The target is a protein N-acetyltransferase of the RimJ/RimL family.

Target sequence: MLLKAATPEDLGAYLHGGAESLAAVLGVSIPAGWPEYPWLIDFTLKALLKQPGQAEWRMYYFLDPELGVLLGSGGYKGPPKNGTVEIGYEIAPGFRGQGYATAAVRQLVDRAFNTVEVAAVEARTLPHTNASGAVLTKAGFACQGIVPDEQTGQAWLWRKTRPEHDP

Starting minibinder sequence: MSNSDRAVSTEEFFEVAREVVAKFEKEEGRPITRSELIQNTGKAFSDEGVDLSPLRAIFLTDKYLASQ

Folding the sequences together gives this model.
Amino acid sequence: MLLKAATPEDLGAYLHGGAESLAAVLGVSIPAGWPEYPWLIDFTLKALLKQPGQAEWRMYYFLDPELGVLLGSGGYKGPPKNGTVEIGYEIAPGFRGQGYATAAVRQLVDRAFNTVEVAAVEARTLPHTNASGAVLTKAGFACQGIVPDEQTGQAWLWRKTRPEHDP
Amino acid sequence: MSNSDRAVSTEEFFEVAREVVAKFEKEEGRPITRSELIQNTGKAFSDEGVDLSPLRAIFLTDKYLASQ
């Protein structure tokens, strides 16, 4: 699995020409049902145009170079704040249940911890047992409990702290 | 400060959801799906400068559908 940072060019290609234009720019096919949250593409483009230096702390495409396909997308919800980054992700419906979400989360976590300022990675799920929590558990996150300030709802907060250095 | 940090109330979301459903069904001539409702409500809030997280969008959409 290859994580490719989104750019204004490819985000703009999707917003103006849809999946076909994005496929041409990325050199991969775009599966049915992706993206489930298309307004995040518009938000990401706006954020990158305002603050171009944040590209590494925003959206990534999850690619399979061997199959020539987009598997999903995800990334960070901005640069580290007080040593913490939050991640989110989605896997296209046809690729779910095959370990791709766990692989993507592990790569996002490893990438985040390559930055010395990052002490923890966080994620949020709905406050029920679900596939998202299973992925986070497999990736070494611990559920911290309910976050009551998701405006009109509740979420479980998940955290993974930087591993201690090997002596 | 960004307006994207504003809380979206259940009532505010439900008003937008009702408008989305009505417009979609009029234009497409069929019932909206859960995925389409999520996509269209998220877009509607984004157009007003409100960044509804996927988690919030899923939670509020499912709450709306359960109330129908």

All structures and binding outcomes here are computed predictions, not measurements.

Q: The first trial makes two replacements in the binder, p.Ala7Gly and p.Thr10Lys. Loop residue Ala7 rests against target Gln151, while Thr10, in helix 1, has no steady partner. How should this variant rank against the start?

A: Below it in predicted binding, so the start remains the working design. No reliable placement on the target emerges. Glycine may loosen the loop, but its effect cannot be separated from the lysine's.

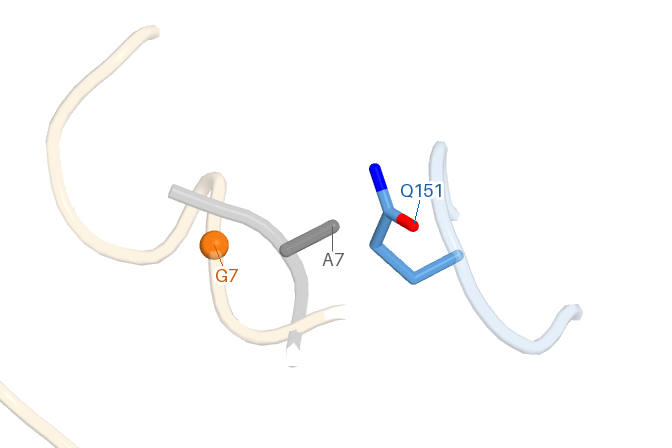
The p.Ala7Gly replacement beside target Gln151, with the old side chain in gray, the new in orange and the target's residues in blue. The close-ups each come from a single predicted structure, whose polar contacts are dashed; the discussion ignores those that don't recur across predictions.

Q: Binder Gly42, in helix 2, grazes target Trp39, and binder Pro54, in helix 3, sits against target Tyr37 and Leu40. Is binding lost with p.Gly42Leu and p.Pro54Trp?

A: Yes, predicted binding declines. The complex cannot be modelled with confidence. Both replacements add bulk close to the target, so crowding is a plausible cause.

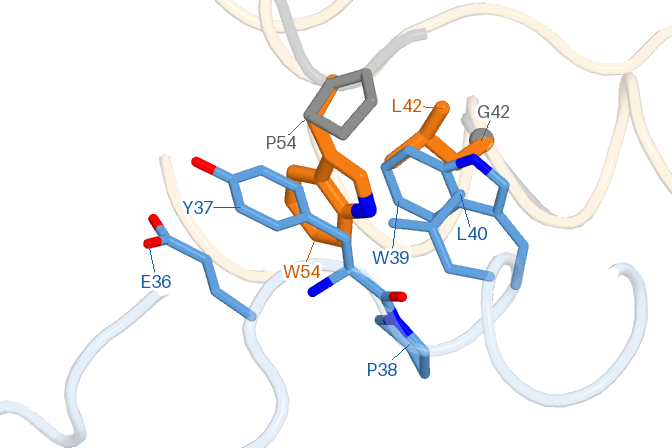
The p.Pro54Trp and p.Gly42Leu replacements, laid onto the earlier design's pose, near target Tyr37, Trp39 and Leu40.

Q: Binder Asp51, in the loop before helix 3, touches target Phe43, and binder Arg56, within that helix, touches target Gln151. Do p.Asp51Tyr and p.Arg56Glu improve recognition?

A: Yes, predicted recognition improves greatly, and this becomes the working design. The tyrosine reaches target Leu40, Phe43 and Lys77, while the glutamate stays against Gln151. The binder shifts: its Gln39 meets target Trp39 and hydrogen-bonds to the Glu36 backbone, its Ser46 bonds to target Asp42, and its Ile58 leaves target Tyr37. An aromatic ring probably suits the greasy patch better than a carboxylate does, though either replacement could contribute.

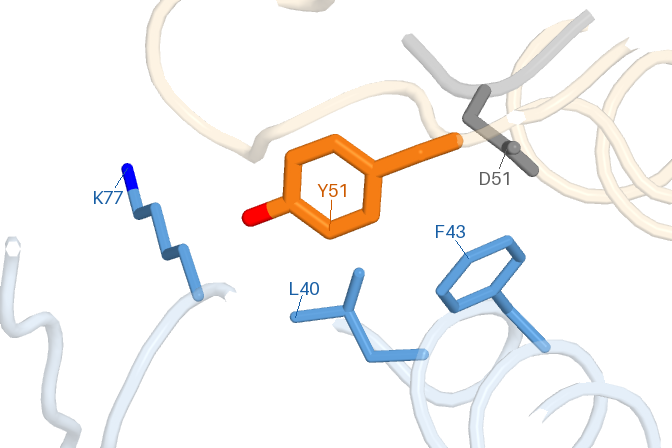
The p.Asp51Tyr replacement beside target Leu40, Phe43 and Lys77.

Q: Binder loop residue Leu52 hydrogen-bonds through its backbone to target Trp39, and binder Glu56 lies against target Gln151. Do p.Leu52Trp and p.Glu56Arg weaken binding?

A: Yes, they are predicted to weaken it sharply. The tryptophan keeps the backbone bond and leans on target Trp39, and the arginine still meets Gln151. Elsewhere, binder Ala7 leaves target Gln151, binder Gln39 leaves target Trp39, and binder Ser46 loses its bond to target Asp42. These losses may outweigh the local gain.

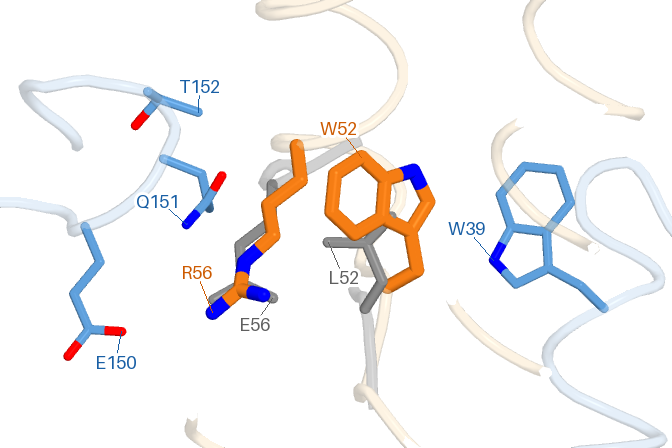
The p.Glu56Arg and p.Leu52Trp replacements with target Trp39, Gln151 and Thr152.

Q: In binder helix 3, Glu56 touches target Gln151, and Phe59 covers target Gln151, Thr152 and Gly153. Where should p.Glu56Arg with p.Phe59Gln rank?

A: Below the working design, by prediction. The arginine moves to target Thr152, and the glutamine meets target Leu126 and bonds to the Gln154 backbone. Binder Gln39 loses its hold on target Glu36 and Trp39. Two setbacks now share the arginine, suggesting that glutamate fits better here.

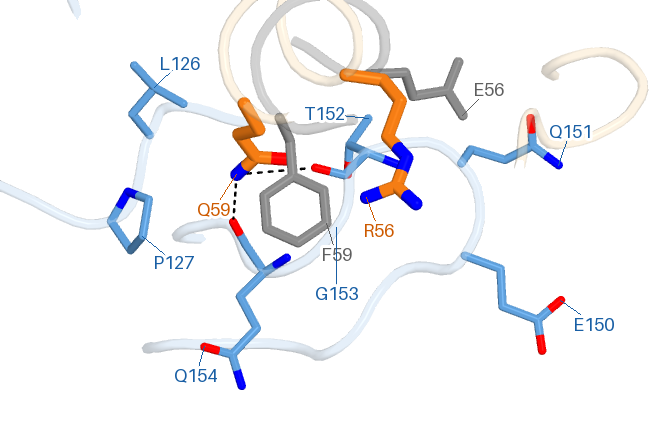
The p.Phe59Gln and p.Glu56Arg replacements near target Leu126, Gln151, Thr152 and Gln154.

Q: Binder Gly42 only brushes target Trp39, whereas binder Tyr51 spans target Leu40, Phe43 and Lys77. Is binding lost with p.Gly42Leu and p.Tyr51Ile?

A: Yes, computed binding falls steeply, leaving no trustworthy arrangement to inspect. Isoleucine is hydrophobic but may lack the ring's reach, and leucine may not fit where glycine sits.

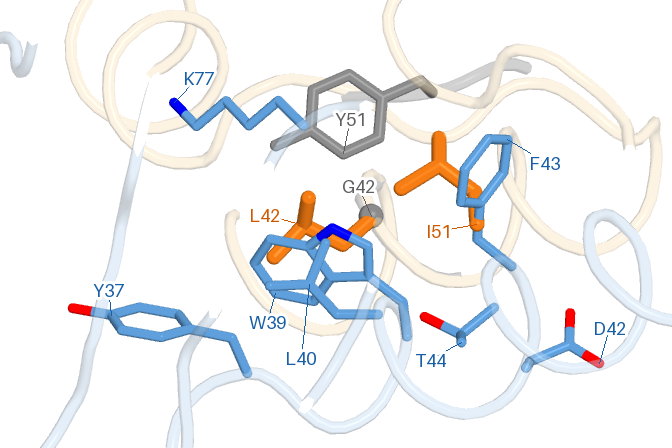
The p.Tyr51Ile and p.Gly42Leu replacements, laid onto the earlier design's pose, near target Trp39, Leu40, Phe43 and Lys77.

Q: Target Gln151 has a hydrogen bond with the backbone of binder loop residue Val8 and also touches binder Glu56. Do p.Val8Thr and p.Glu56Thr improve recognition?

A: No, modelled recognition worsens. Both threonines touch target Gln151, and the one in the loop hydrogen-bonds to it. Binder Ile58 regains target Tyr37, while binder Leu55 loses target Thr152. This exchange does not clearly explain the decline.

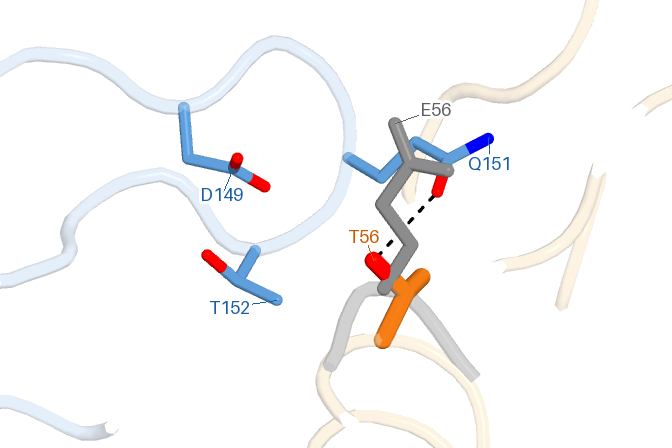
The p.Glu56Thr replacement beside target Asp149, Gln151 and Thr152.

Q: Binder Thr10 skims target Glu150, and binder Tyr51 lies across target Leu40, Phe43 and Lys77. Do p.Thr10Lys and p.Tyr51Asp weaken binding?

A: Yes, the predicted loss is large. The lysine finds no steady partner, and the aspartate retains only target Phe43. Binder Asp47 gains a salt bridge to target Lys46, while binder Leu55 leaves target Thr152. Trading the ring for a charge beside hydrophobic residues is the likeliest cost.

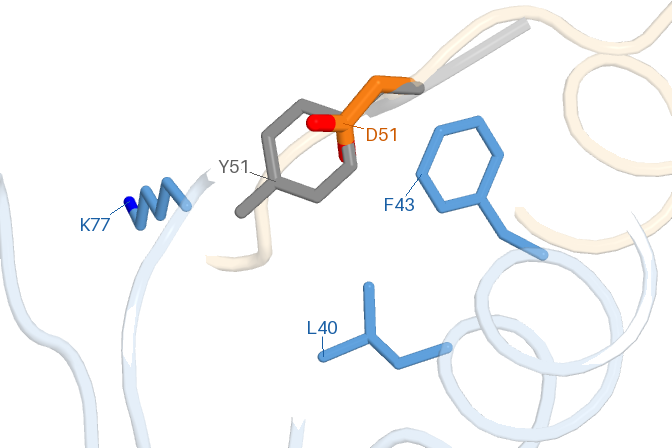
The p.Tyr51Asp replacement with target Leu40, Phe43 and Lys77.

Q: Binder Gln39, in helix 2, engages target Trp39 and the Glu36 backbone. In binder helix 3, Leu55 touches target Arg124, Thr125, Leu126 and Thr152, and Phe59 covers target Gln151 through Gly153. How should p.Gln39Asp, p.Leu55Asn and p.Phe59Gln together rank?

A: Below the working design in predicted binding. The aspartate meets target Pro38, the asparagine keeps only Leu126, and the glutamine touches Leu126 and bonds to the Gln154 backbone. Among other shifts, binder Ser46 loses packing against target Trp39 and Asp42. Giving up leucine's broad nonpolar contact may be costly.

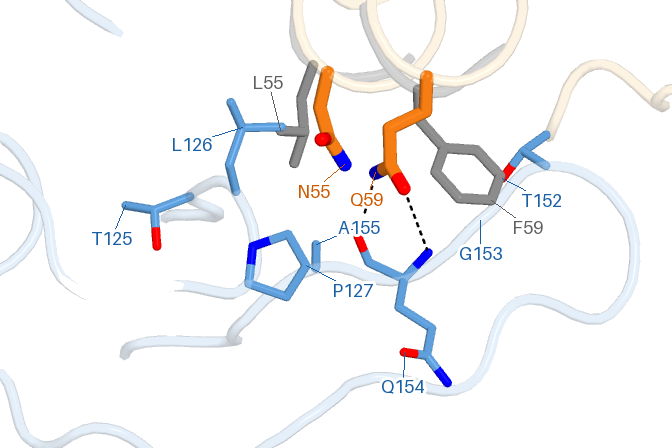
The p.Leu55Asn and p.Phe59Gln replacements near target Thr125, Leu126, Thr152 and Gln154.

Q: Binder Gln39 holds target Trp39 and the Glu36 backbone, and binder Glu56 adjoins target Gln151. Is binding lost with p.Gln39Asn and p.Glu56Gly?

A: Yes, binding is expected to decline greatly. The asparagine touches target Pro38 instead, and the glycine hardly reaches Gln151 and Thr152. New backbone bonds from binder Tyr51 and Ser53 to target Gln151 accompany lost packing elsewhere. Glycine may also destabilize helix 3.

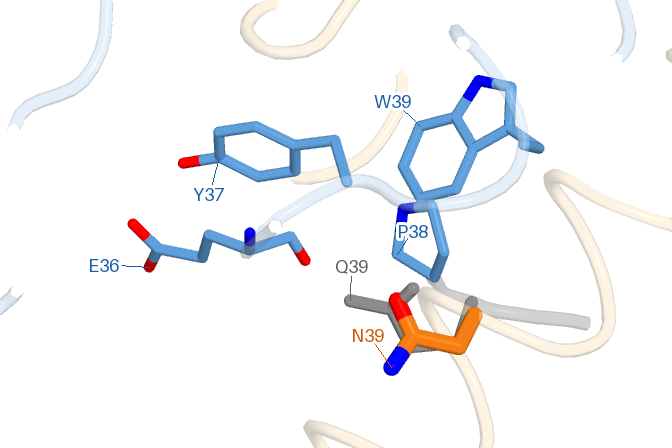
The p.Gln39Asn replacement beside target Glu36, Pro38 and Trp39.

Q: Binder Ser35, in helix 2, has no steady partner, binder Gln39 engages target Glu36 and Trp39, and binder Phe59 covers target Gln151 through Gly153. Do p.Ser35Lys, p.Gln39Asp and p.Phe59Gln improve recognition?

A: Yes, predicted recognition improves, and all three enter the working design. The lysine takes over the bond to the target's Glu36 backbone, and the aspartate rests on Pro38. The glutamine touches target Leu126 and hydrogen-bonds to Thr152 and the Gln154 backbone. Those two latter replacements fare worse alongside p.Leu55Asn, so adding the lysine, keeping the leucine, or both probably make the difference.

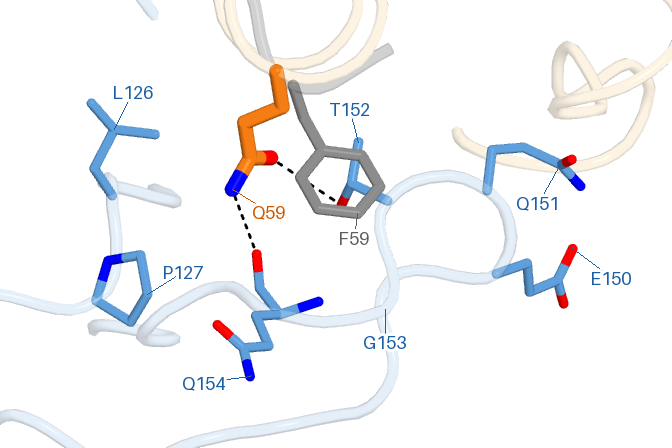
The p.Phe59Gln replacement with target Leu126, Thr152 and Gln154.

Q: Binder Ala7 grazes target Gln151. In helix 2, binder Ser46 hydrogen-bonds with target Asp42, Phe43 and Lys46, and binder Asp47 forms a salt bridge to target Lys46 while lying near the like-charged Asp42. Do p.Ala7Arg, p.Ser46Asn and p.Asp47Ala weaken binding?

A: Yes, severely, according to the prediction. The asparagine preserves the serine's bonds, but the alanine gives up the salt bridge. The arginine touches target Asp149 and brings its positive charge near target Arg124. Lost attraction and new repulsion could both contribute.

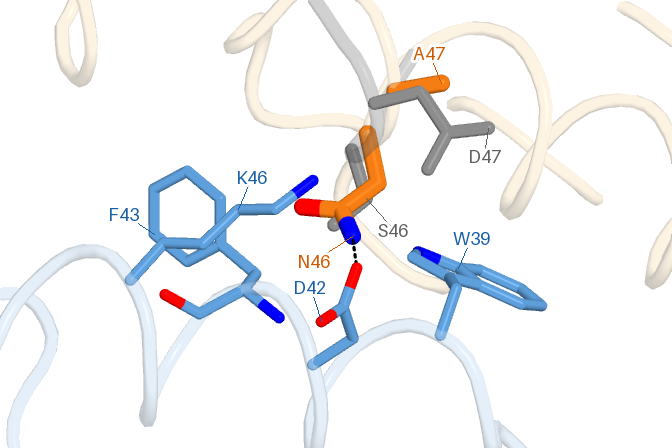
The p.Ser46Asn and p.Asp47Ala replacements near target Asp42, Phe43 and Lys46.

Q: Target Trp39 touches binder Ile38, in helix 2, and bonds to the backbone of binder Leu52. Where should p.Ile38Met with p.Leu52Trp rank?

A: Above the working design in predicted binding, so both are carried forward. The methionine reaches target Tyr37 as well as Trp39, and the tryptophan adds packing against Trp39 while keeping the backbone bond. Binder Glu56 gains a hydrogen bond to target Gln151. Fuller coverage of these aromatic rings probably helps, and the tryptophan's earlier setback may reflect its pairing with p.Glu56Arg.

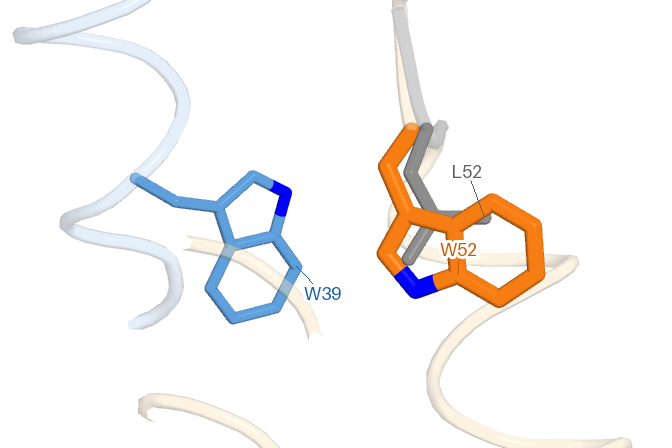
The p.Leu52Trp replacement beside target Trp39.

Q: Along binder helix 3, Pro54 meets target Tyr37 and Leu40, Leu55 meets target Thr125 and Leu126, and Gln59 touches target Leu126 and bonds to Thr152. Is binding lost with p.Pro54Tyr, p.Leu55Asp and p.Gln59Asn?

A: Yes, modelled binding drops heavily, and the binder's position becomes uncertain. A bulky ring, a charge in place of leucine and a shorter amide could each disturb this face.

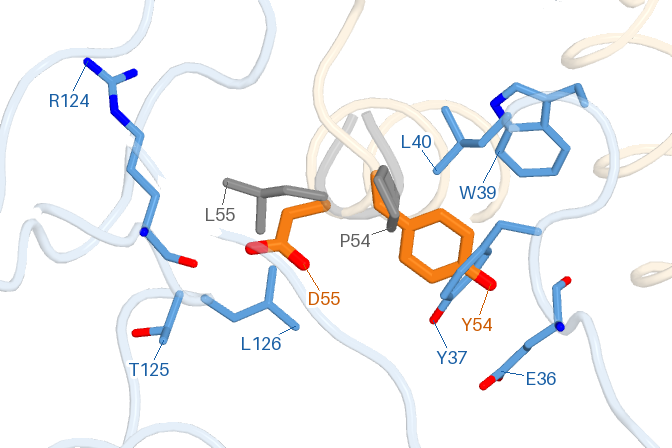
The p.Pro54Tyr and p.Leu55Asp replacements, laid onto the earlier design's pose, near target Tyr37, Leu40, Thr125 and Leu126.

Q: Binder Asp39 rests on target Pro38, and binder Pro54 on target Tyr37 and Leu40. Do p.Asp39Ser and p.Pro54Ile improve recognition?

A: No, predicted recognition is far worse. As in the other trials that replace this proline, no dependable complex emerges. Its compact ring may both fit the surface and shape the start of helix 3, although it is never replaced alone.

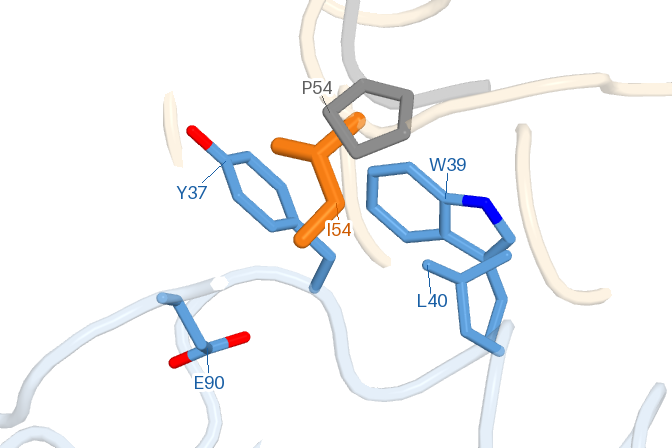
The p.Pro54Ile replacement, laid onto the earlier design's pose, near target Tyr37, Trp39 and Leu40.

Q: Binder Tyr51 contacts target Leu40, Phe43 and Lys77, and binder Ala57, in helix 3, contacts target Trp39. Do p.Tyr51Leu and p.Ala57Val weaken binding?

A: Yes, computed binding is much weaker. The leucine reaches only target Phe43. The valine still touches target Trp39, but binder Trp52 no longer lies against that ring, and binder Glu56 loses its bond to target Gln151. Leucine seems to cover too little, and valine may crowd its neighbours.

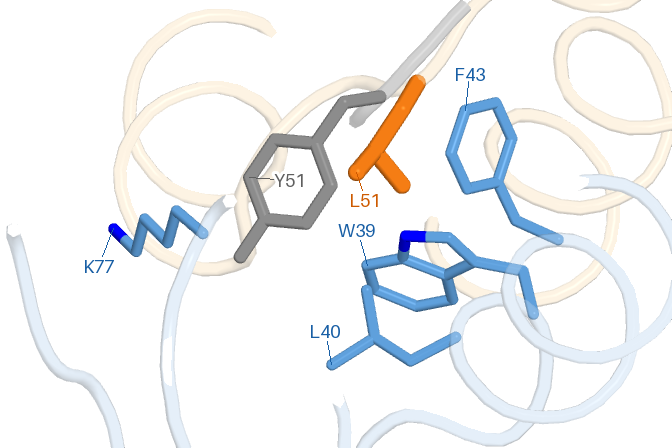
The p.Tyr51Leu replacement beside target Leu40, Phe43 and Lys77.

Q: Binder Met38 touches target Tyr37 and Trp39, and binder Tyr51 spans target Leu40, Phe43 and Lys77. How should p.Met38Ile with p.Tyr51Asp rank?

A: Far below the working design, by prediction. The isoleucine keeps only target Trp39 and the aspartate only Phe43, while binder Ser4, Asp39 and Lys43 also lose contacts. Thinner coverage of the hydrophobic patch is the likely reason.

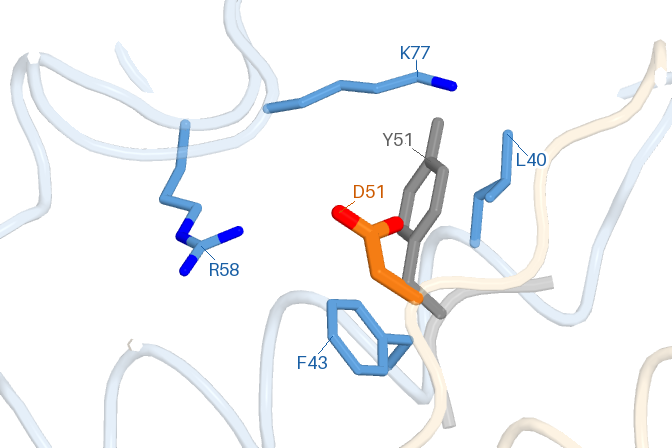
The p.Tyr51Asp replacement with target Leu40, Phe43, Arg58 and Lys77.

Q: Met1, at the binder's tip, has no steady partner, binder Lys35 bonds to the target's Glu36 backbone, and binder Leu55 touches target Thr125 and Leu126. Is binding lost with p.Met1Gln, p.Lys35Trp and p.Leu55Ser?

A: Yes, predicted binding declines sharply, with no convincing placement. Tryptophan may be unable to reproduce lysine's hydrogen bond, and serine offers little of leucine's nonpolar surface, but the effects cannot be separated.

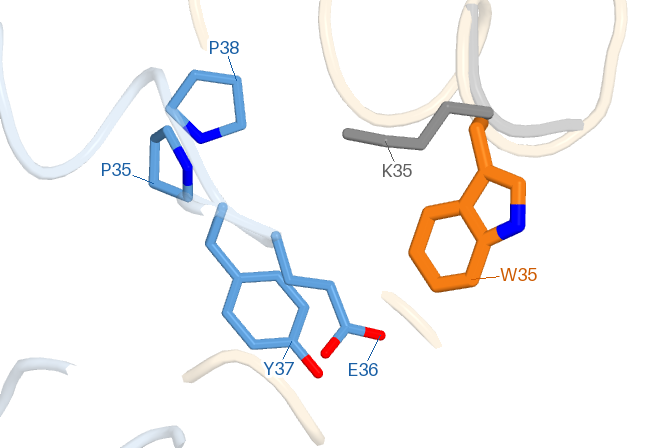
The p.Lys35Trp replacement, laid onto the earlier design's pose, near target Pro35, Glu36, Tyr37 and Pro38.

The best design overall is the working design from the thirteenth trial, which is predicted to bind far better than the start. It carries p.Ser35Lys, p.Ile38Met, p.Gln39Asp, p.Asp51Tyr, p.Leu52Trp, p.Arg56Glu and p.Phe59Gln.

Its sequence: MSNSDRAVSTEEFFEVAREVVAKFEKEEGRPITRKELMDNTGKAFSDEGVYWSPLEAIQLTDKYLASQ

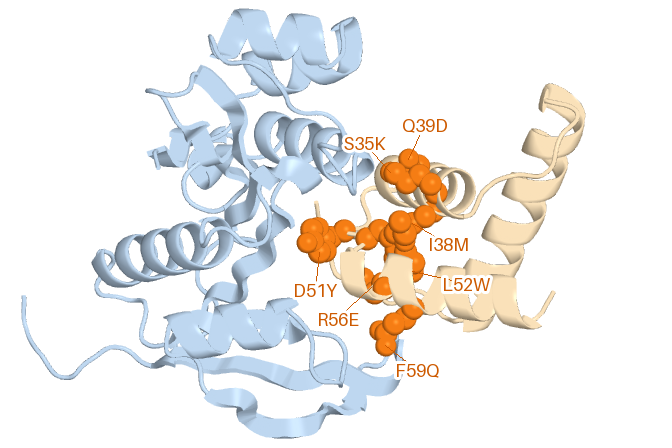
The whole final complex, with the target in pale blue, the binder in pale orange and the side chains that differ from the start as orange spheres.

What, then, does this target want? The predictions favor broad nonpolar coverage of its Tyr37, Trp39, Leu40 and Phe43. On the binder, that means aromatic Tyr51 and Trp52, flexible Met38, and compact Gly42, Pro54 and Ala57, with Leu55 covering target Thr125 and Leu126 nearby.

Around that core, they favor polar side chains that reach a partner: binder Lys35 to the target's Glu36 backbone, binder Ser46 to target Asp42, binder Asp47 to target Lys46, binder Glu56 to target Gln151, and binder Gln59 to target Thr152.

They disfavor binders with aspartate or an aliphatic residue at position 51, added bulk at 42, 54 or 57, a polar residue at 55, or arginine, threonine or glycine at 56. Because every trial combines replacements, these preferences are inferences, best supported where they recur, at binder positions 51, 54, 55 and 56.